The surface covered by this antibody Fv lay on the subtilisin inhibitor CLSI-I-like protein from Hexacorallia, and took in a helix rich in acidic residues, a neighbouring strand with exposed hydrophobic side chains, and an arginine-bearing loop. All structures and binding outcomes described here were predicted by computation, and none was measured in an assay.

Target sequence: MAEKLNFKFRRKEVPKEPKTKWPELIGKDAEEAVTVIDREHPGLKIQIIPDKSFISKIQEPNCVRLFVDARQRVTVLPKTG

Starting binder: VH: QVQLQESGPGLVKPSETLSLTCTVSGFSIENRFWHWVRQAPGKGLEWLGVINYLIGPTYNTPFTSRLTISVDTSKNQFSLKLSSVTAADTAVYYCARLHKDSGIHWGQGTLVTVSS VL: EIVLTQSPDFQSVTPKEKVTITCRASQSVSNRLHWYQQKPDQSPKLLIKHASTLQSGIPSRFSGSGSGTDFTLTINSLEAEDAATYYCQQDYDYPRTFGQGTKLEIK

The two are predicted to dock like this:
């Protein structure tokens, strides 16, 4: 009961799941986005992709794609997969 | 520990091309952002440009016609070439990158003198 | 291009006194304003990032404030080792730019 019902009461030492989405990075420059993702999900492979490029839709585990415009700002919600 | 080390000739003749290389140790150069900044003697800091391997370079406006920044992933190096130099290009040149814990991580800097 | 103008250009200061350095941006940079210290013959060292975040290892006598266009670096009880040149820098947009610098000397 307490463990499941009161997840909000769980001890803070319980490890948190690695972050998989960064909606707050939309509009940020790519350099800041890379820095944040590196900090919040260490070891994740980051691919920087110019917006409007033709790319494969192949899903890449442990990877996040950053789509950037000509001013190097993030245009698509960064997420793992 | 990430280390950045500038190398290249310390003396360049007017009208020739200034060429510097930054060797990156302890970190892969791919998919990160690598900067060049310079400082003329007794003057302030001047940002020259940045490169990312896949996006390519972005240059400070006054340098767009003379500056080339490039990456050599096989040597884990990035480079600066500045053409048609004059005495005004005499400066300490720094390579740098953004580090998650300590902000910008600067190289040692190397003085390049433009003189006959 | 975003121009950063610092004030003053130079200041001679007695130890233990409070020092205030300002940086004004020609257009809003939100909180993307950073402060560096540079001692002679050394690379610049980051003191404050994002206007007010004190970096690890930097003495607590340093603080930063401001947002948008007006920013302040404060040294609250100057020490002899604080003699240096201070720069503000913005990374809100490209090109990245620095202020012209403020040189502090100790009387």
């Amino acid at each position: 009961m307490a463990e499941k019902l009161n997840f909000k009461f769980r001890r803070k030492e319980v490890p948190k799941e690695p972050k998989t989405k960064w909606p707050e990075l939309i509009g940020k420059d790519a350099e800041e986005a890379v820095t944040v993702i590196d900090r919040e999900h260490p070891g994740l492979k980051i691919q920087i992709i110019p917006d409007k490029s033709f790319i494969s839709k192949i899903q890449e585990p442990n990877c996040v794609r950053l789509f950037v415009d000509a001013r190097q700002r993030v245009t698509v919600l960064p997420k793992t997969g | 520990q990430v280390q950045l080390q500038e190398s290249g000739p310390g003396l360049v003749k007017p009208s020739e091309t200034l060429s510097l290389t930054c060797t990156v140790s302890g970190f892969s150069i791919e998919n990160r952002f690598w900067h060049w900044v310079r400082q003329a003697p007794g003057k302030g800091l001047e940002w020259l440009g940045v490169i990312n391997y896949l996006i390519g370079p972005t240059y400070n406006t006054p340098f767009t016609s003379r500056l080339t920044i490039s990456v050599d992933t096989s040597k884990n190096q990035f480079s600066l070439k500045l053409s048609s130099v004059t005495a005004a290009d005499t400066a300490v040149y720094y390579c740098a990158r953004l580090h998650k814990d300590s902000g910008i991580h600067w190289g040692q800097g190397t003085l390049v003198t433009v003189s006959s | 291009e975003i121009v950063l103008t610092q004030s003053p250009d130079f200041q001679s200061v007695t130890p233990k006194e409070k020092v205030t350095i300002t940086c004004r941006a020609s257009q809003s940079v939100s909180n993307r304003l950073h402060w560096y210290q540079q001692k002679p013959d050394q690379s610049p060292k980051l003191l404050i990032k994002h206007a007010s975040t004190l970096q690890s290892g930097i003495p607590s006598r340093f603080s930063g404030s401001g947002s948008g266009t007006d920013f302040t670096l404060t040294i609250n009880s100057l020490e002899a080792e604080d003699a240096a040149t201070y720069y503000c820098q913005q990374d809100y947009d490209y090109p990245r730019t620095f202020g012209q610098g403020t040189k502090l000397e100790i009387k």

Binder residues are marked HC (heavy chain) or LC (light chain), and unmarked residues belong to the target. Numbering is sequential along each chain.

In the starting model, HC Phe33 rested on the helix, while HC Arg32, HC His35, LC Arg32 and LC Arg96 engaged acidic residues in and beside it. HC Ile55 lay against Ile48 of the strand, and LC Asp93 paired with Arg71 and Arg73 of the loop. Each variant was made from, and compared with, the best design at that point, called the parent sequence.

Predicted affinity for the HC R32L variant, in CDR-H1, went down. The arginine had formed a salt bridge with Asp38 on the helix, which leucine cannot do. Loss of that pairing was a plausible cause, although the variant could not be placed reliably on the target.

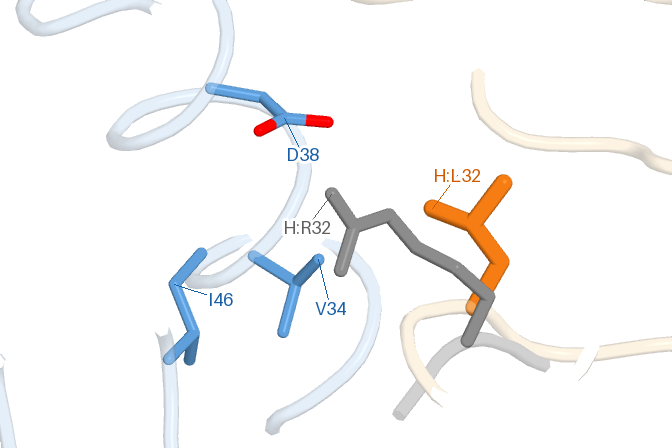
HC R32L laid onto the parent's pose near Val34, Asp38 and Ile46, with the old side chain gray, the new one orange and target residues blue. Dashes in these pictures mark polar contacts in a single prediction; the text goes by what most predictions agree on, which may be fewer bonds.

For HC F33R in CDR-H1 with HC T58D in CDR-H2, the computed verdict was a severely impaired binder. The phenylalanine had covered Ala30, Glu31 and Val34, and the threonine had hydrogen-bonded to Gln72. Both replacements put a charge where a neutral residue had made contact, but no dependable pose emerged and their effects could not be separated.

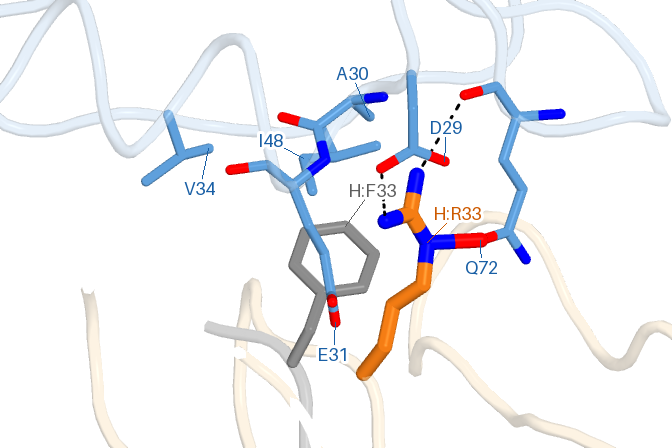
HC F33R with Ala30, Glu31, Val34 and nearby target residues.

Where HC L98D in CDR-H3 and LC Y92F in CDR-L3 were made, modelled affinity slipped. The leucine had lacked a stable contact, and the tyrosine had bonded to Arg73 through its own backbone. The variant's geometry was uncertain, though a new carboxylate near the acidic helix may have been unfavourable.

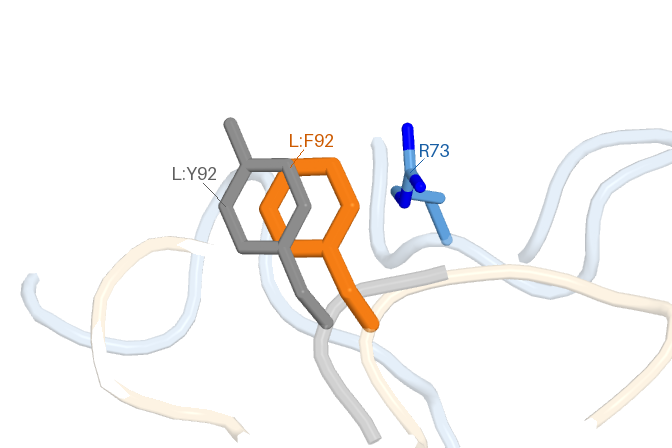
LC Y92F beside Arg73.

Predicted affinity following HC N52D in CDR-H2 and LC R32N in CDR-L1 turned out lower. The asparagine had only grazed Ile48, whereas the arginine had formed a salt bridge with Glu32. Both replacements made the binder more negative opposite an acidic surface, a possible explanation that could not be checked without a trustworthy pose.

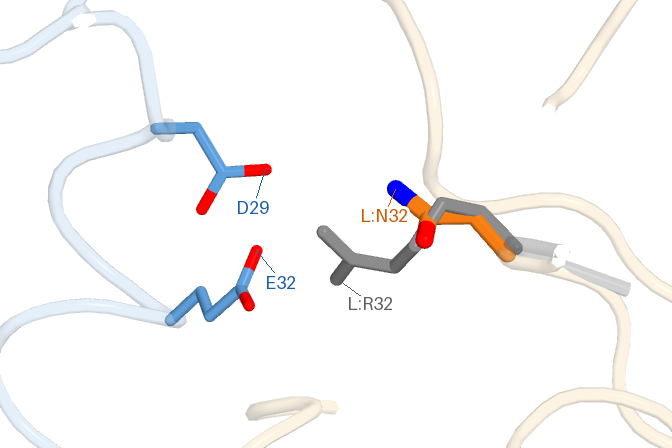
LC R32N laid onto the parent's pose beside Asp29 and Glu32.

Computed affinity for the HC L98M variant stayed about the same. Methionine just reached Glu31, where leucine had held no steady contact, and HC Lys100 came near the similarly charged Arg39. The position apparently tolerated another nonpolar side chain, and the starting design remained the parent sequence.

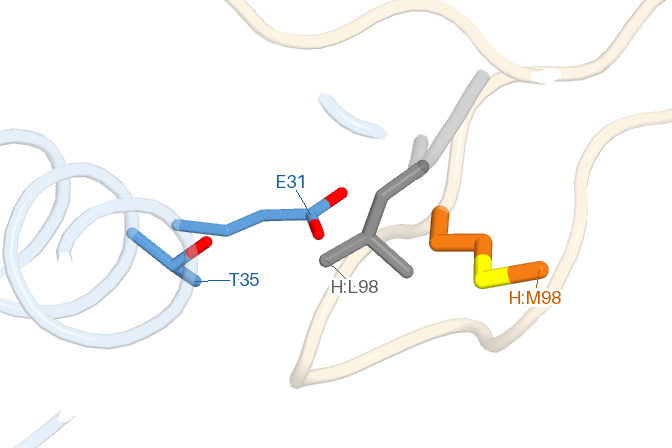
HC L98M beside Glu31 and Thr35.

HC I55P in CDR-H2, combined with LC Y92F, was predicted to give a roughly equivalent binder. Proline kept the isoleucine's contact with Ile48 but not that with Gln72. Phenylalanine retained the backbone hydrogen bond to Arg73 and also leaned against that residue, while HC Asn31 gained contacts with Ile46 and the Leu44 backbone. Neither replacement was kept, but the tolerance of LC Y92F here suggested that HC L98D had caused the earlier decline.

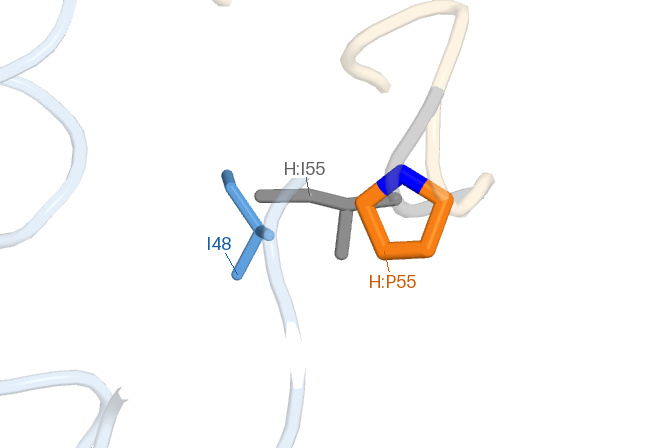
HC I55P beside Ile48, with the parent laid onto the new pose.

Where HC I55P was made alone, expected affinity was essentially preserved. Proline again touched Ile48 and gave up Gln72, the new HC Asn31 contacts recurred, and HC Asn52 settled against Ile48. These gains may have offset the loss. The similar result with and without LC Y92F implied that the tyrosine hydroxyl mattered little, and the parent sequence was unchanged.

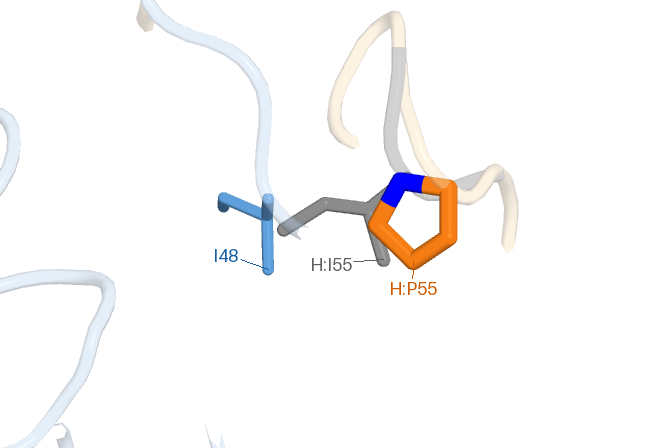
The single replacement HC I55P beside Ile48, with the parent laid onto the new pose.

Predicted affinity following HC L54Q, in CDR-H2, turned out higher. Leucine had scarcely reached Ile48, but glutamine lay against Gln47 and Ile48 and hydrogen-bonded to the backbone of Ile46 and Ile48. An exposed strand can offer free backbone groups to an amide side chain, and this closer engagement probably explained the gain. The variant became the parent sequence.

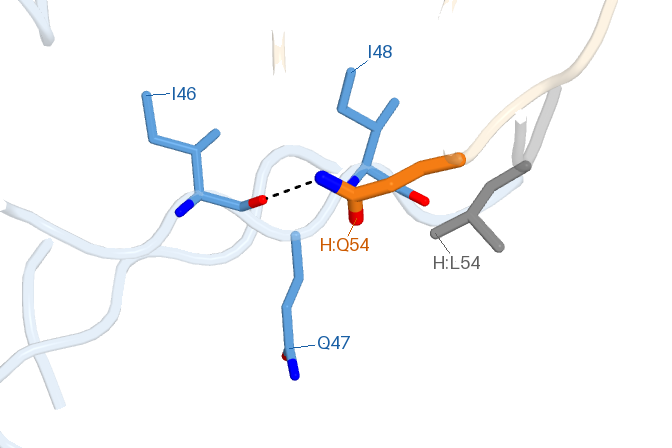
HC L54Q with Ile46, Gln47 and Ile48.

Modelled affinity for the variant carrying HC R32E and HC F33H went down sharply. In the parent sequence, these CDR-H1 residues had supplied the salt bridge to Asp38 and the packing over Ala30, Glu31, Val34 and Ile48. No reliable pose was obtained, but glutamate would be expected to repel Asp38, and the smaller, more polar histidine to suit the largely nonpolar patch less well.

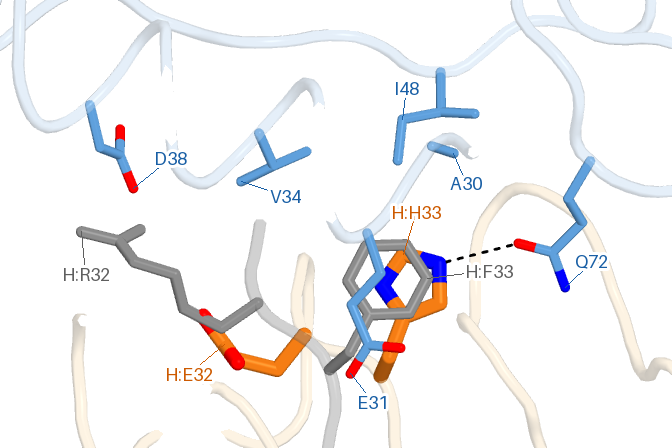
HC R32E and HC F33H with Ala30, Glu31, Val34, Asp38 and Ile48.

For HC I55E, the computed verdict was an impaired binder. Glutamate still touched Ile48 and exchanged the isoleucine's packing against Gln72 for a hydrogen bond. However, HC Gln54 lost its bond to the Ile48 backbone, and HC Thr58 lost its bond to Gln72. The new polar contact apparently did not repay these losses or the cost of placing a charge beside a hydrophobic residue.

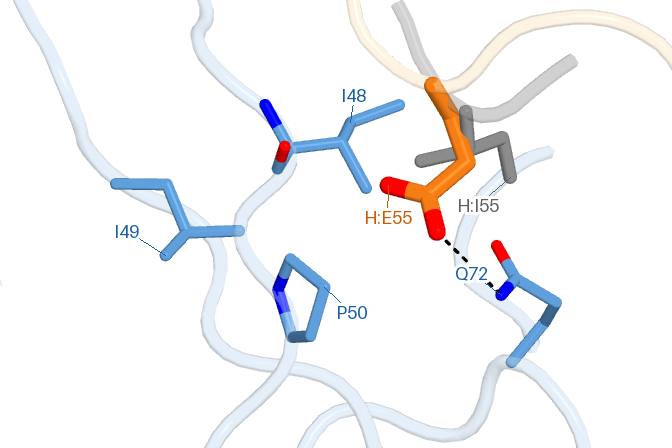
HC I55E with Ile48, Ile49, Pro50 and Gln72.

Where HC Q54Y and HC I55L were made together, predicted affinity climbed. Tyrosine gave up the glutamine's hydrogen bonds to the strand backbone but stayed against Gln47 and Ile48, and leucine met Ile48 and Gln72 as isoleucine had. The contacts alone did not explain the gain, which may have reflected a better fit of the pair to the strand. Both replacements were carried forward.

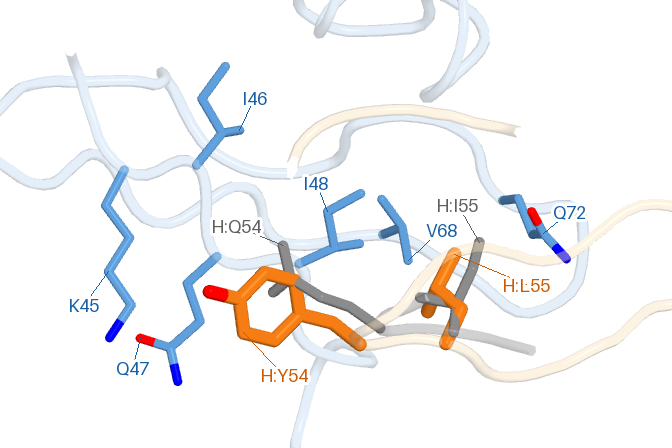
HC Q54Y and HC I55L with Lys45 to Ile48, Val68 and Gln72.

Computed affinity following LC Y92D and LC Y94R, both in CDR-L3, turned out higher. Aspartate kept the backbone hydrogen bond to Arg73 and brought a negative charge near the basic loop. At LC position 94, where tyrosine had simply rested against Gln72, arginine kept that contact, added a hydrogen bond to it and formed a salt bridge with Asp29, although HC Thr58 lost its own bond to Gln72. Better charge matching was a likely reason, but neither replacement was tested alone. Both entered the parent sequence.

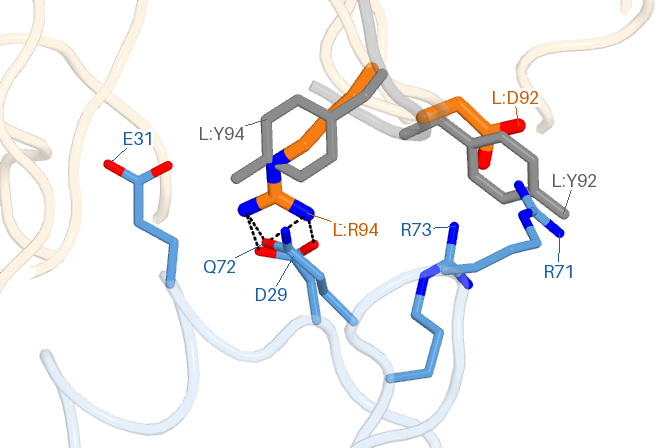
LC Y92D and LC Y94R with Asp29, Glu31, Arg71, Gln72 and Arg73.

Predicted affinity for the variant with HC Y54N and HC L55T fell steeply. Asparagine only brushed Ile48 and Pro50, in place of the tyrosine's packing on the strand, and threonine hydrogen-bonded to Gln72 but no longer covered Ile48. HC Asn31 also lost its bond to Leu44, and packing along the helix was rearranged. These short polar side chains seemed unable to fill the space against the strand.

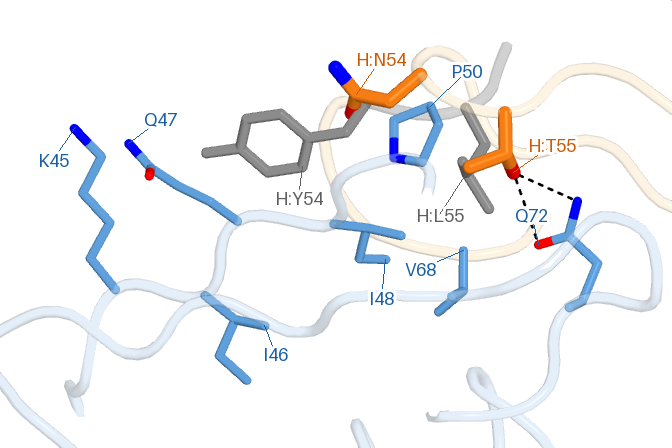
HC Y54N and HC L55T with Gln47, Ile48, Pro50, Gln72 and their neighbours.

HC Y54A, combined with HC S102Y in CDR-H3, was modelled as an impaired binder. Alanine made only glancing contact with Ile48 and Pro50, and the new tyrosine found no stable partner where serine had just reached Glu32. HC Leu55 gained Pro50 and Val68, but HC Asn31 lost its bond to Leu44. Removal of the large side chain from the strand was the likelier cause, though it was not isolated.

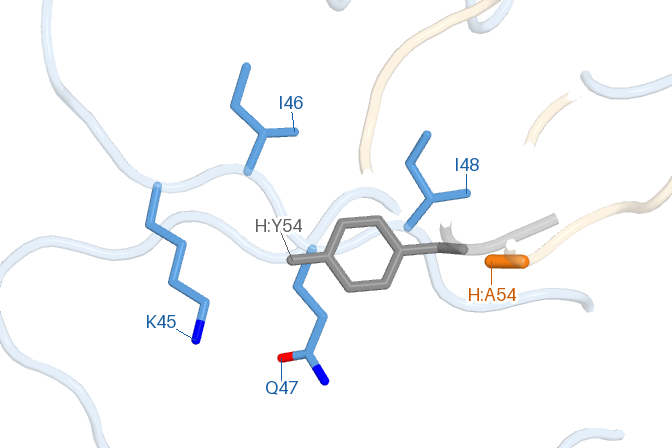
HC Y54A with Lys45, Ile46, Gln47 and Ile48.

Where HC F33N and LC R94N were made, expected affinity dropped markedly. Asparagine at HC position 33 hydrogen-bonded to Glu31 and Gln72 but lost the ring's contacts with Ala30, Val34 and Ile48. At LC position 94, it kept none of the arginine's interactions with Asp29 and Gln72, and the binder shifted on the target. The added hydrogen bonds appeared to be a poor exchange for nonpolar packing and a salt bridge.

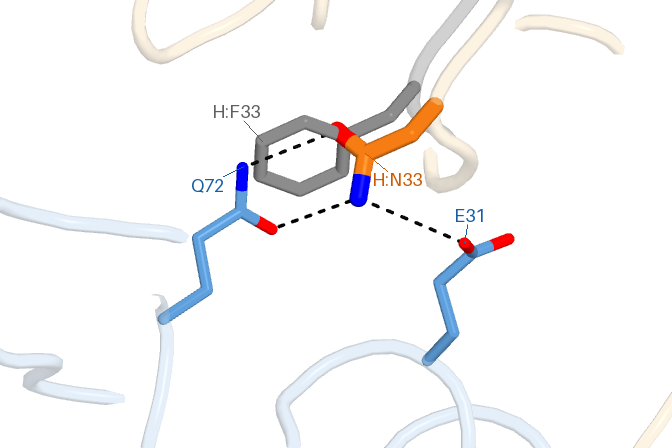
HC F33N beside Glu31 and Gln72, with the parent laid onto the new pose.

Predicted affinity following HC F27L in CDR-H1 and LC R96L in CDR-L3 turned out lower. The phenylalanine had been in marginal contact with Asp38, while the arginine had formed a salt bridge with Glu31. Neither leucine engaged the target consistently, and the pose moved. The missing salt bridge was the more obvious explanation, although an effect of HC F27L on loop shape could not be excluded.

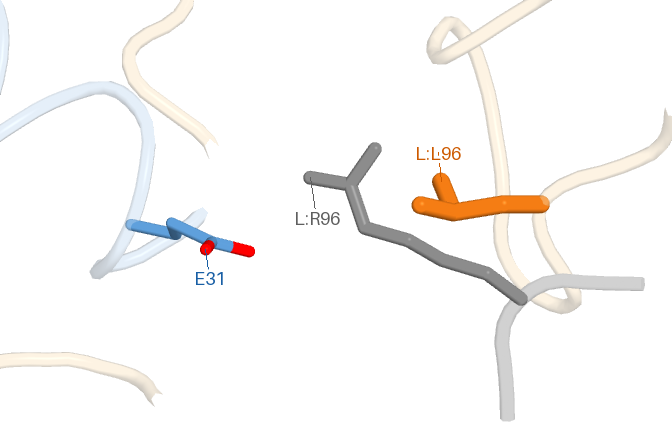
LC R96L beside Glu31.

Computed affinity for the variant with HC Y54F and HC L55F went down by a large margin. HC Phe54 lay against Lys45 and Gln47, having lost the tyrosine's contact with Ile48, while HC Phe55 kept Ile48 and Gln72 and added Pro50. These modest changes did not account for so large a decline. Crowding between adjacent rings and loss of the tyrosine hydroxyl were both possible causes.

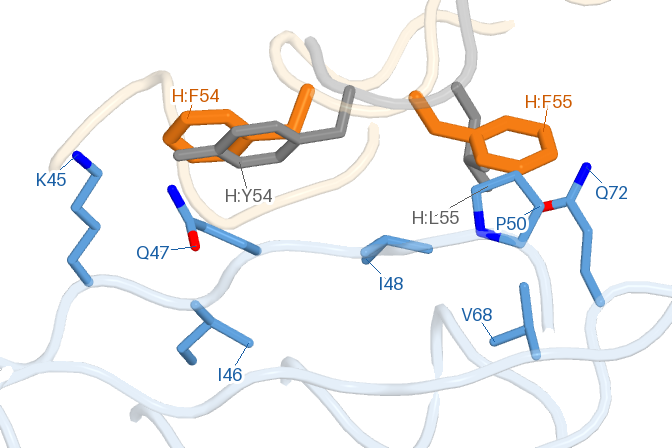
HC Y54F and HC L55F with Lys45, Gln47, Ile48, Pro50 and Gln72.

For HC Y54G with LC R94Y, the predicted verdict was a greatly impaired binder. Glycine retained only a faint contact with Ile48. The restored LC Tyr94 touched and hydrogen-bonded to Gln72 but could not form the salt bridge with Asp29. LC Arg32 paired with Asp29 instead and HC Thr58 regained Gln72, yet these adjustments apparently fell short of replacing the strand packing and the arginine.

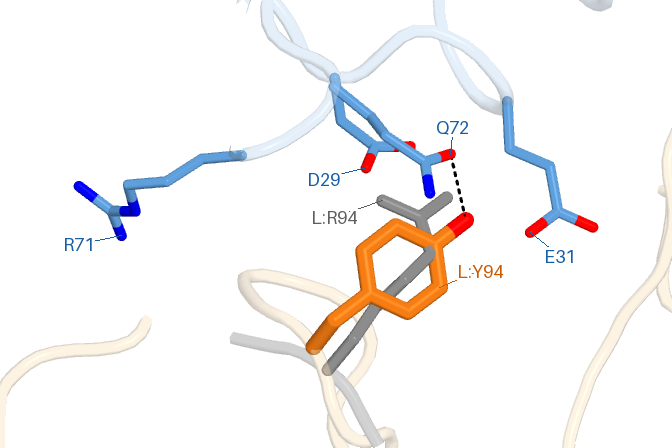
LC R94Y with Asp29, Glu31, Arg71 and Gln72.

The best design overall differed from the start by HC L54Y (reached by way of glutamine), HC I55L, LC Y92D and LC Y94R. It was predicted to bind far better than the starting design, and its interface was modelled with confidence.

Final binder: VH: QVQLQESGPGLVKPSETLSLTCTVSGFSIENRFWHWVRQAPGKGLEWLGVINYYLGPTYNTPFTSRLTISVDTSKNQFSLKLSSVTAADTAVYYCARLHKDSGIHWGQGTLVTVSS VL: EIVLTQSPDFQSVTPKEKVTITCRASQSVSNRLHWYQQKPDQSPKLLIKHASTLQSGIPSRFSGSGSGTDFTLTINSLEAEDAATYYCQQDDDRPRTFGQGTKLEIK

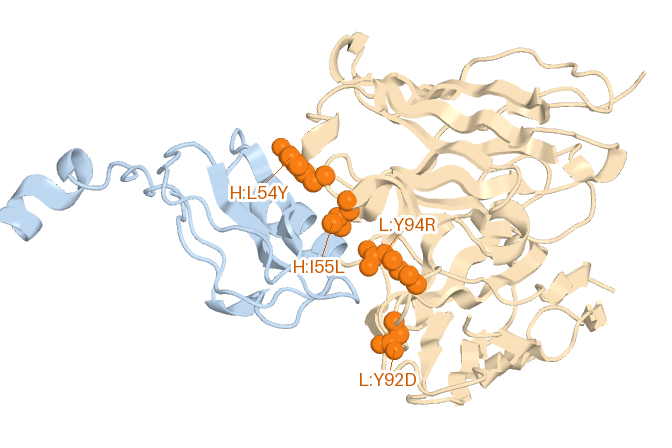
The whole final complex, with the target pale blue, the binder pale orange and the side chains that differ from the start as orange spheres.

Taken together, the predictions favoured a binder whose charges mirrored those of the target. Arginines faced the acidic helix and the residue just before it: HC Arg32 paired with Asp38, LC Arg32 with Glu32, LC Arg94 with Asp29, and LC Arg96 with Glu31, which also hydrogen-bonded to HC His35. Aspartates faced the basic loop, where LC Asp93 formed a salt bridge with Arg71. LC Asp92 bonded to Arg73 through its backbone, a contact that tyrosine and phenylalanine also supported.

On the nonpolar surface, the predictions favoured phenylalanine at HC position 33, spanning the helix and Ile48. HC position 54 did best with a side chain able to lie along both Gln47 and Ile48, either glutamine or, better still, tyrosine accompanied by HC Leu55. HC position 55 suited a nonpolar residue of moderate size, such as leucine, isoleucine or proline.

The changes to avoid, inferred mostly from paired replacements, were removing the interfacial arginines, adding acidic residues near the helix or at HC position 55, making HC position 33 polar, shortening HC position 54, and placing phenylalanine at both HC positions 54 and 55. In these models the target favoured matched charges around a closely packed patch at Ile48, and new hydrogen bonds did not rescue variants that gave up that packing.